# Nanobody replacements at the interface with an HPt domain-containing protein

The target was an HPt domain-containing protein from Gammaproteobacteria bacterium RIFCSPLOWO2_02_FULL_56_15.

Target sequence: MSNSKIPVTIDIDLEDLIPGFLTNRGKDLGTLRNALECSDFPVMQSIGHSLKGVGGGYGFDRMSEIGAAIENAARIKNVEQLKELIENYSDYLTRVEVRFE

Starting nanobody, numbered sequentially along the chain: QVQLVESGGGLVQAGDSLTLSCAASGRSLSRFDRGWFRQHPGKEREFVASINSSGSSTYYADSVKGRFTISRDDVKNMVYLQMNSLKPEDTAVYYCAAILAIIGITDADEYDYWGQGTQVTVSS

Predicted structure:
């Protein structure tokens, strides 16, 4: 339980894309949790890859780092690390606060 | 508002070549990766090719490797798909798309901007 925010400053030119981007990131969390329960490592690896790529592209640097870690943990089938990383991702999403410049 | 418009589609014979073009307007897409997808009748869109923002990396679906080449011209805000040795299986609506990412992404649901599509029909 924390109400501290994680500010992310995004180029104002991207403002119109952000609502859809964040909606997709919420869907990814649900898919990751289901994939973990079903031991679907290819799905988790794929989502990790996407988070790394689009997170980095938009300037959500911590999201990109979590995505890279999920991709790697899924590749080696490290279930305990995946559990921790998915919860870190969940926490990140609840705390991120987008600002535009 | 960003618009992507494909052109160059049409009806050709198996073995022919076509060049598809995608003109972008509304903003420069030089920072974006650019891609092509296609949709066969009754199927979901599938990845065809992409090129990263610098033009240094290209990615191709296995079914088109060696036959298709993606390229970009950021001065003209254009992306192209050169399609050689066309097969009836290449018959589809082709869409250009753009995504902001630091690595290659092939999932259509992640792409931000889309064109309206251009039909390519390859007769046997």
């Amino acid at each position: 339980m924390s109400n501290s925010k994680i500010p992310v400053t995004i180029d104002i030119d991207l403002e119109d894309l952000i609502p859809g981007f964040l909606t997709n990131r919420g869907k990814d969390l649900g898919t990751l949790r289901n994939a973990l329960e079903c031991s679907d490592f290819p799905v988790m690896q794929s989502i990790g890859h996407s988070l790394k790529g689009v997170g980095g592209g938009y300037g959500f640097d911590r999201m990109s780092e979590i995505g890279a870690a999920i991709e790697n943990a899924a590749r080696i089938k490290n279930v305990e690390q995946l559990k921790e990383l998915i919860e870190n991702y969940s926490d990140y999403l609840t705390r991120v606060e987008v600002r535009f410049e | 508002q960003v618009q992507l418009v494909e052109s160059g589609g049409g009806l050709v014979q198996a073995g022919d070549s076509l060049t598809l073009s995608c003109a972008a307007s509304g903003r420069s897409l030089s920072r974006f990766d650019r891609g092509w997808f296609r949709q066969h009748p009754g199927k979901e869109r599938e990845f065809v090719a992409s090129i990263n923002s610098s033009g240094s990396s290209t990615y191709y679906a296995d079914s088109v490797k060696g036959r298709f080449t993606i390229s970009r011209d950021d001065v003209k805000n254009m992306v192209y798909l050169q399609m050689n040795s066309l097969k009836p299986e290449d018959t589809a609506v082709y869409y250009c798309a753009a995504i902001l990412a630091i690595i290659g992404i092939t999932d259509a649901d992640e792409y931000d901007y889309w064109g309206q599509g251009t039909q390519v029909t390859v007769s046997s």

Nothing here was measured: all structures and effects on binding were computed predictions.

## CDR3 near target Ser50

The Ile105His design, changed in CDR3, was predicted to bind less tightly than the starting nanobody. Ile105 had only grazed target His49, Ser50, Gly53 and Val54, and the histidine found no consistent contact at all. Giving up even that light touch may have cost something in this setting.

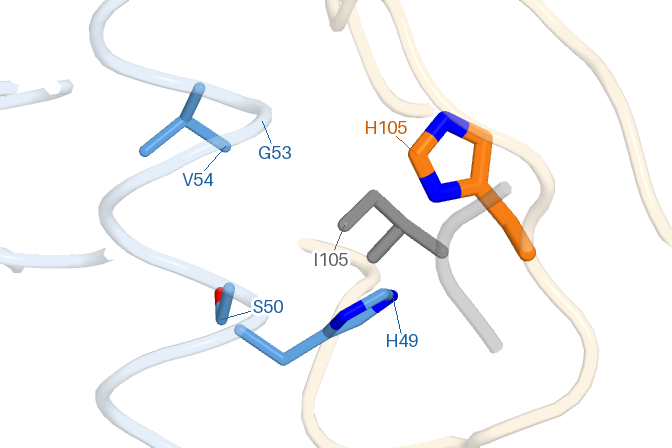
Ile105His near target His49, Ser50, Gly53 and Val54, with the old side chain gray, the new one orange and target residues blue, as in all close-ups. These views use one predicted model apiece and draw its polar contacts as dashes; only those that persist from model to model count as bonds in the text.

Applied together, the CDR3 replacements Asp107Asn and Glu110Gly were predicted to benefit binding, and this design became the current lead. Asp107 had lacked a stable partner, whereas Asn107 hydrogen-bonded to target Ser46 and Ser50. Glu110 had formed a salt bridge with target Arg25 but also sat near the like-charged Asp28; Gly110 instead made a backbone hydrogen bond to Ser50.

Relief of charge repulsion and the new hydrogen bonds could both have helped, so neither replacement could be credited alone. Other contacts shifted too: binder Arg31 gained a salt bridge to target Asp13, binder Asp109 reached Ser46, and binder Asp112 left Leu17 and Tyr58.

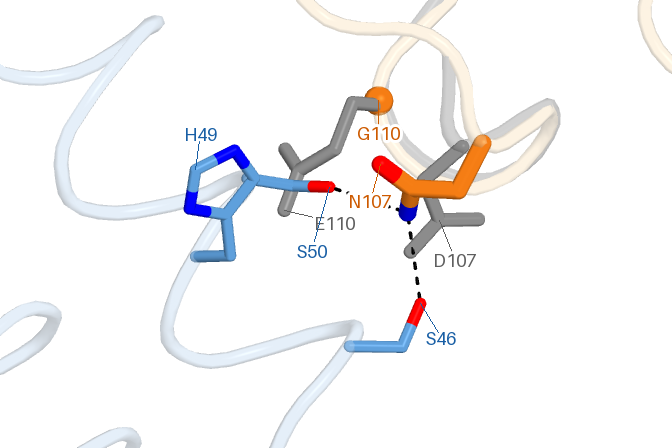
Glu110Gly and Asp107Asn near target Ser46, His49 and Ser50, with the old binder laid onto the new pose.

## CDR3 residues 99 to 103 and the CDR1 edge

The Ile99Ser design's predicted affinity fell sharply from that of the current lead. In CDR3, Ile99 had packed against target Val54, which the small, polar serine hardly reached. Binder Asp109 picked up contact with target Ile47, but the result suggested that Val54 needed a sizeable hydrophobic partner.

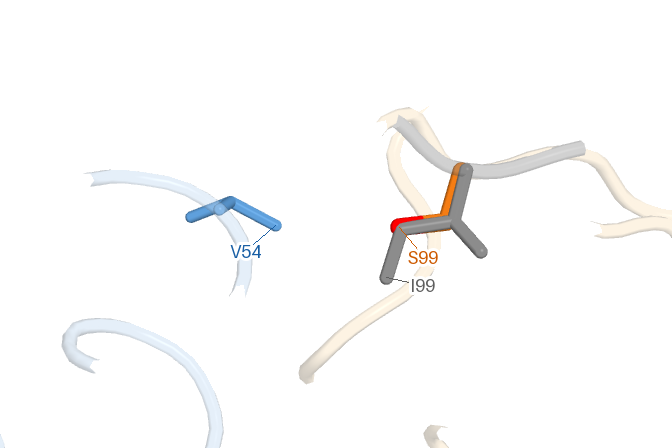
Ile99Ser beside target Val54.

Modeling suggested that with Arg27Asn in CDR1 and Ile103Gln in CDR3, the binder lost much of its affinity. Arg27 had formed salt bridges with target Asp13 and Asp16, hydrogen-bonded to the Asp13 backbone and rested on Leu17. The short, neutral asparagine only brushed Asp16 and Leu17. Gln103 kept isoleucine's contact with target His49 but not with Lys52 or Gly53, and binder Arg31 lost its salt bridge to Asp13. With both loops affected, the damage could not be apportioned.

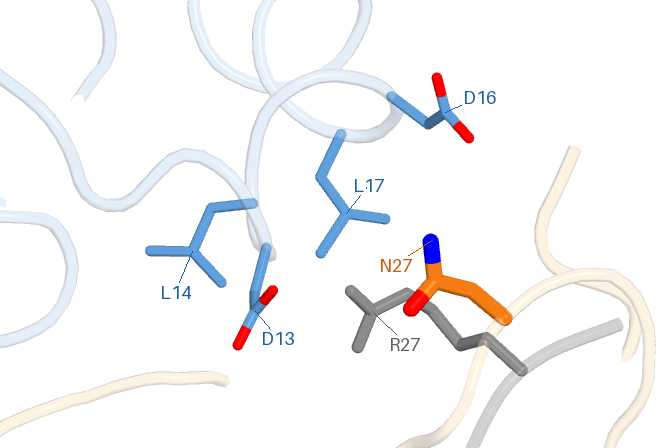
Arg27Asn near target Asp13, Leu14, Asp16 and Leu17.

What Ile102Pro produced in the model was far weaker binding. This CDR3 isoleucine had lain against target Gly53 and Gly56 and shared a backbone-to-backbone hydrogen bond with Gly53. Proline still touched Gly53, but the bond and the Gly56 contact disappeared, as did hydrogen bonds from binder Asn107 to Ser50 and Asp109 to Ser46. Proline has no amide hydrogen to donate and restricts the backbone, and either property could have unsettled the loop.

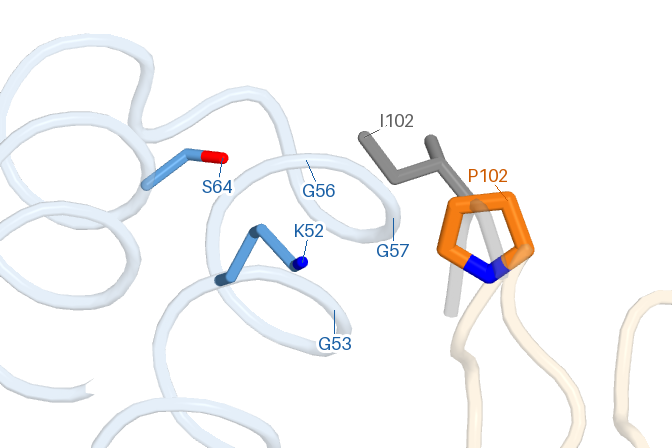
Ile102Pro near target Lys52, Gly53, Gly56, Gly57 and Ser64.

The Ala101Pro design, altered one position earlier, was expected to bind much less tightly than the current lead. Ala101 had nestled against target Gly53 and Val54. With proline, no reliable bound structure emerged, so there were no new contacts to compare. The ring may have been incompatible with a backbone lying so close to the target helix.

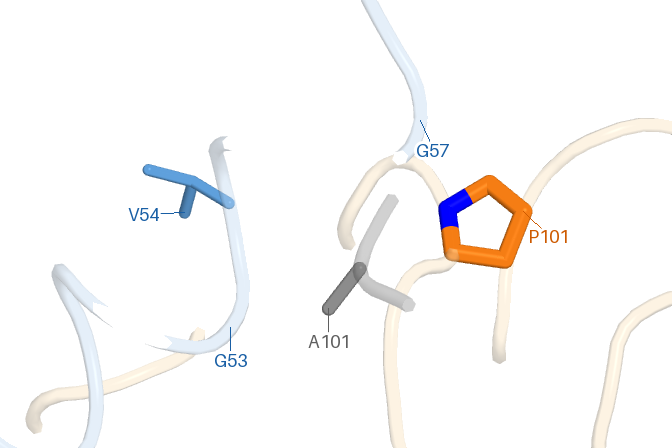
Ala101Pro near target Gly53, Val54 and Gly57.

The Arg27Tyr design was predicted to bind less tightly than the current lead. Tyrosine preserved this CDR1 position's hydrogen bond to the target Asp13 backbone and its packing on Leu17. It could not reproduce the salt bridges with Asp13 and Asp16, and the one from binder Arg31 to Asp13 also went. Like the design containing Asn27, this suggested that the acidic patch favored a positive charge as well as a long side chain.

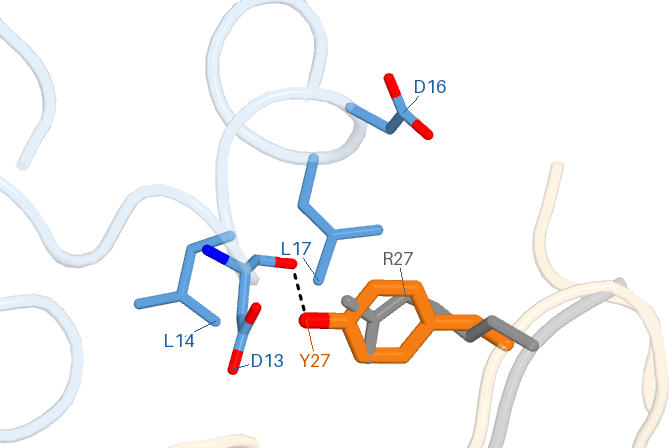
Arg27Tyr near target Asp13, Leu14, Asp16 and Leu17.

## The C-terminal side of CDR3

Applied to the current lead, Asp112Glu with Tyr113Trp was predicted to be detrimental to binding. Asp112 had packed against target Asn24, hydrogen-bonded to it and formed a salt bridge with Arg25. The longer glutamate kept only the salt bridge. Trp113 settled on target Leu17, which tyrosine had merely skimmed along with Tyr58. The lost fit to Asn24 was a plausible cause, although the tryptophan could have contributed.

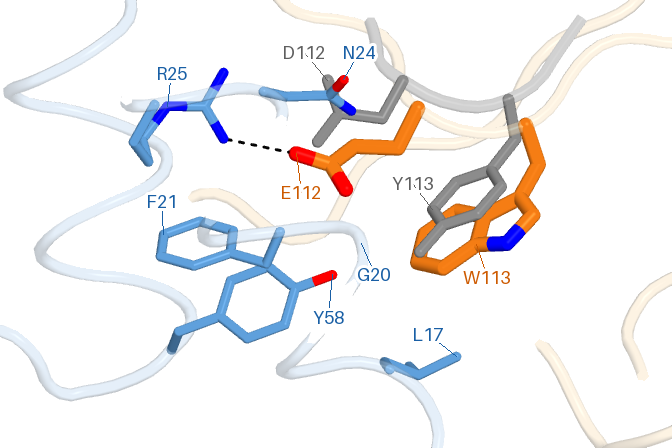
Asp112Glu and Tyr113Trp near target Leu17, Gly20, Phe21, Asn24, Arg25 and Tyr58.

The Asp109Gln design's computed affinity was essentially maintained. Aspartate had hydrogen-bonded to target Ser46, while the longer, neutral glutamine leaned on Ile47 instead. The exchange seemed roughly even, implying that a negative charge was not required here. The current lead kept Asp109.

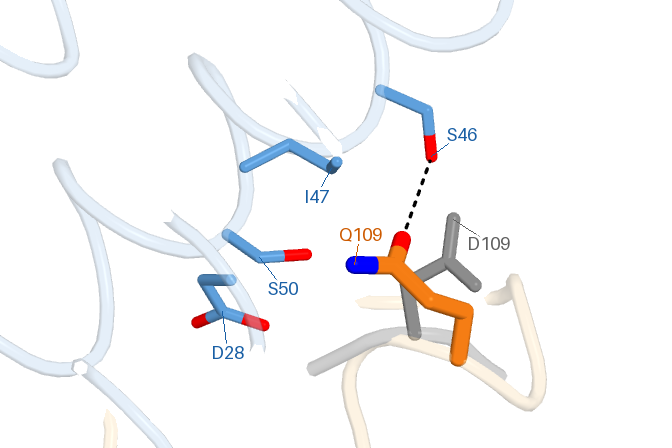
Asp109Gln near target Asp28, Ser46, Ile47 and Ser50.

## CDR3 along the target helix around Gly53

Modeling suggested that with Ala101Ser the binder gained affinity, and this design became the current lead. Alanine had packed against target Gly53 and Val54. Serine gave up the Val54 contact but stayed on Gly53 and added a hydrogen bond to its backbone. Glycine leaves a helix's backbone unusually accessible, and a small hydroxyl-bearing residue could probably exploit that without the constraints that proline had imposed.

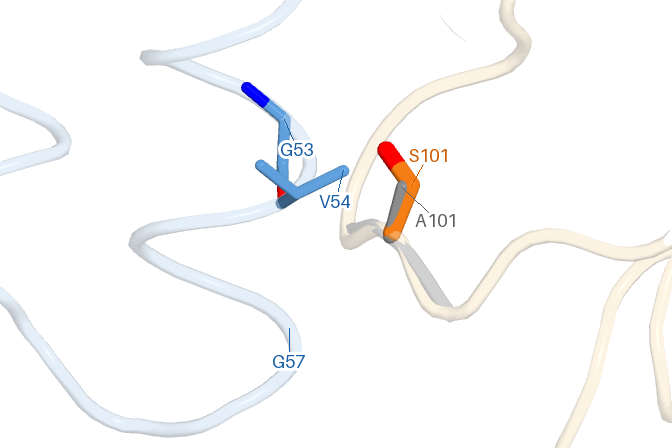
Ala101Ser near target Gly53, Val54 and Gly57.

What Ile103His and Asp109Asn together produced was little change in predicted binding. His103 retained isoleucine's packing on target His49 and Lys52, lost Gly53, and added hydrogen bonds to His49, including to its backbone. Asn109 traded the hydrogen bond to target Ser46 for one to Ser50 and touched Ile47, while binder Ile105 slipped off His49. The new hydrogen bonds may only have offset the losses, and neither replacement was carried forward.

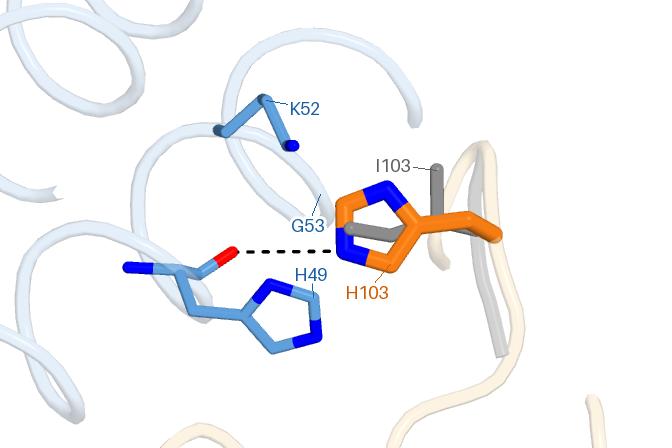
Ile103His near target His49, Lys52 and Gly53.

The design combining Ile102Leu and Gly110Lys was expected to bind far less tightly than the current lead. Leucine kept the backbone hydrogen bond with target Gly53, though its packing moved from Gly53 and Gly56 to Gly56 and Gly57. Gly110 had by now only been brushing target Ser50 and Val54; lysine packed on Ser50 and formed a salt bridge with Asp28.

Across the interface, however, binder Arg27 and Arg31 both lost their salt bridges to target Asp13, and Arg27 left Leu17. Either replacement might have shifted the binder enough for local gains in CDR3 to come at the expense of CDR1.

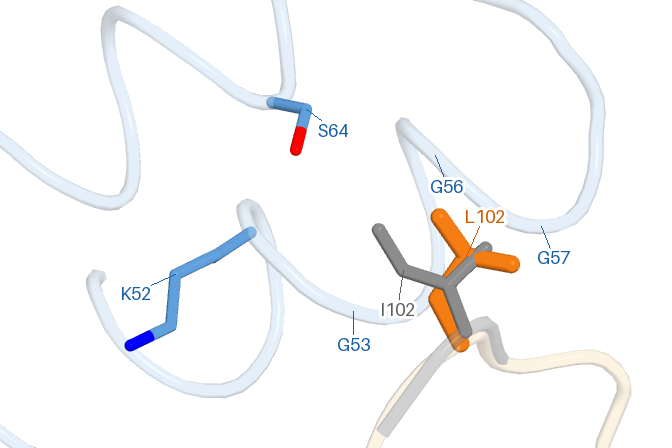
Ile102Leu near target Lys52, Gly53, Gly56, Gly57 and Ser64.

Ile105His, now made alongside Ser101, Asn107 and Gly110, was predicted to bind more tightly and became the current lead. Ile105 had packed only on target His49, whereas histidine lay against both His49 and Ser50. Binder Gly104 regained a backbone hydrogen bond to His49, although Asn107 lost its bond to Ser50.

In the starting nanobody, the same histidine had found no steady partner and lowered predicted affinity. The intervening replacements had presumably positioned the loop so that the ring could reach the helix, which made this a case where an earlier result did not transfer to a new background.

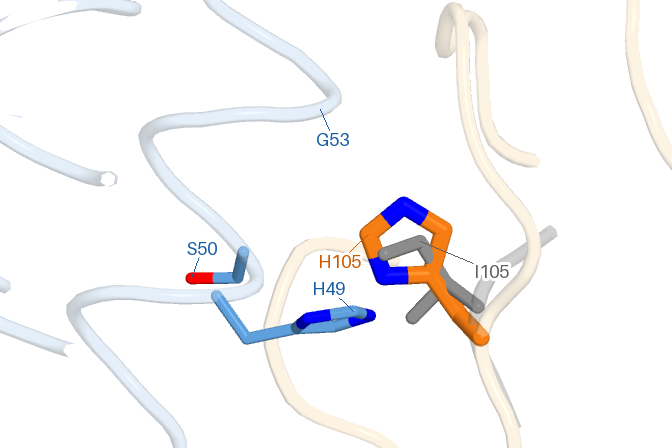
Ile105His near target His49, Ser50 and Gly53.

## Charged contacts in CDR1 and CDR3

Applied to this lead, Arg31Met in CDR1 was predicted to be severely detrimental to binding. Arg31 had formed salt bridges with target Asp11, on a strand, and Asp13, while also packing on Leu14. The methionine design yielded no trustworthy bound pose. Since methionine offers a long, flexible side chain without a charge, losing the salt bridges was the likeliest explanation.

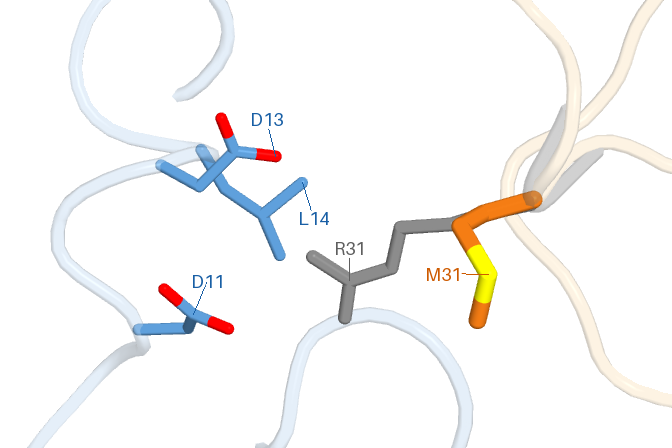
Arg31Met near target Asp11, Asp13 and Leu14, with the variant laid onto the earlier design's pose.

The Asp112Gly design's predicted affinity dropped steeply, and its position on the target could not be modeled with confidence. Glycine removed the CDR3 side chain that had engaged both target Asn24 and Arg25, and may also have loosened the loop. Together with the earlier design containing Glu112, this pointed to a preference for a short acidic side chain.

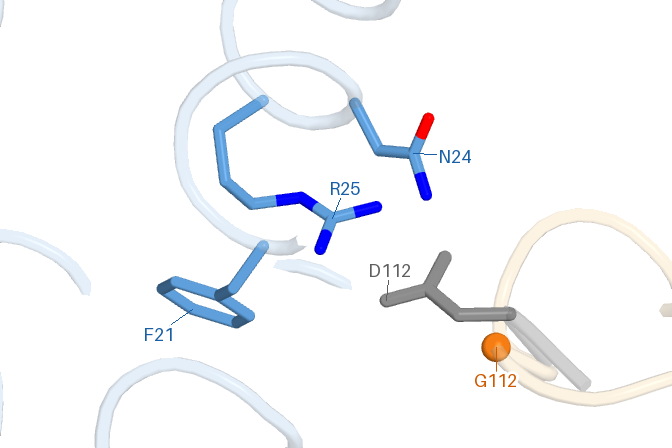
Asp112Gly near target Phe21, Asn24 and Arg25, with the variant laid onto the earlier design's pose.

## CDR3 residues 101 to 105

Modeling suggested that with Gly104Pro the binder retained its affinity. The backbone hydrogen bond to target His49 survived, which implied that it used the residue's carbonyl oxygen, since proline has no amide hydrogen. Binder Arg31 lost its packing on target Leu14 without apparent cost. Unlike positions 101 and 102, this site accommodated the ring, but the current lead kept glycine.

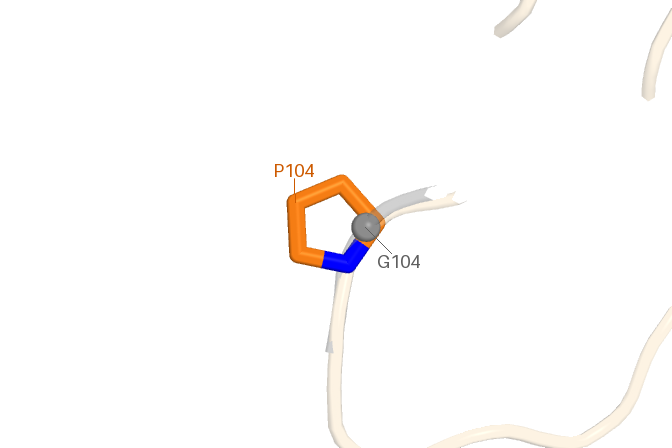
Gly104Pro, with no target residue close enough to be drawn.

What Gly104Asn produced was likewise about the same predicted binding. Asparagine preserved the backbone hydrogen bond to target His49 and added no contact of its own. With glycine, proline and asparagine all performing similarly, the position seemed to contribute through its main chain. The current lead was unchanged.

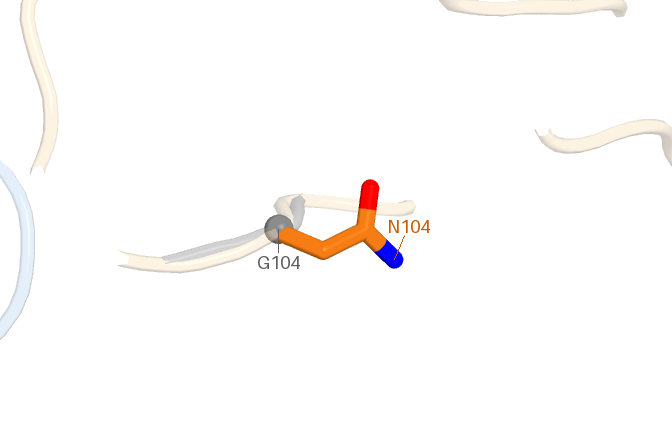
Gly104Asn, with no target residue close enough to be drawn.

The design with Ser101Pro and His105Val was expected to bind much more weakly than the current lead. Ser101 had packed on target Gly53 and hydrogen-bonded to its backbone, and His105 had covered His49 and Ser50. No dependable complex was obtained with the pair replaced. Proline at 101 had already been very damaging alone and may have sufficed here, leaving valine's effect unknown.

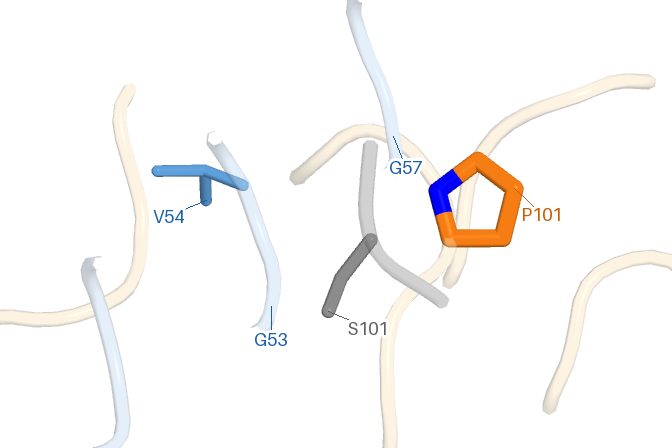
Ser101Pro near target Gly53, Val54 and Gly57, with the variant laid onto the earlier design's pose.

## The interface as a whole

The best design carried Ala101Ser, Ile105His, Asp107Asn and Glu110Gly, all in CDR3. It was predicted to bind far better than the starting nanobody, with a confidently modeled interface.

Final sequence: QVQLVESGGGLVQAGDSLTLSCAASGRSLSRFDRGWFRQHPGKEREFVASINSSGSSTYYADSVKGRFTISRDDVKNMVYLQMNSLKPEDTAVYYCAAILSIIGHTNADGYDYWGQGTQVTVSS

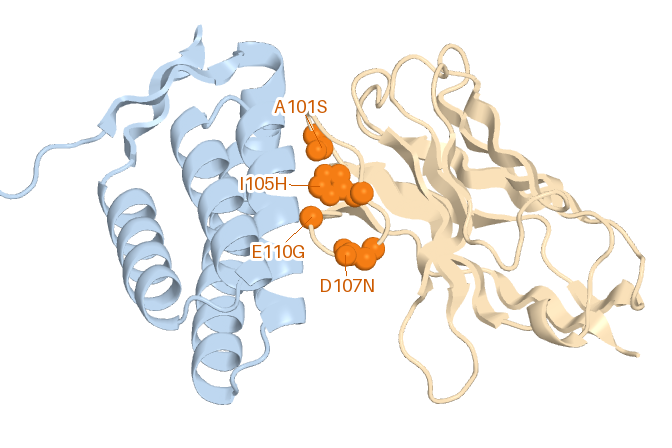
The whole final complex, with the target pale blue, the binder pale orange and the side chains that differ from the start as orange spheres.

The predictions favored charge matching on either side of the central contact: binder Arg27 and Arg31 against target Asp11, Asp13 and Asp16, and a short acid, Asp112, against target Asn24 and Arg25.

In the center, they favored a close fit to the target's glycine-rich helix. That meant hydrophobic Ile99 on Val54, a small hydrogen-bonding Ser101 on Gly53, and Ile102 with its backbone bond to Gly53 intact. Binder Leu100, on target Leu14, Gly57 and Tyr58, and Phe32, on Leu17, added packing but were never varied.

Near target Ser46 to Ser50, the models preferred neutral Asn107 paired with Gly110, and His105 only once those and Ser101 were present. Binder positions 104 and 109 were tolerant, and 103 accepted histidine alongside Asn109.

The predictions argued against neutralizing either CDR1 arginine, shrinking Ile99 to a polar residue, removing the Asp112 side chain, or placing proline at 101 or 102. They also counseled caution with any new CDR3 contact that came at the cost of the CDR1 salt bridges.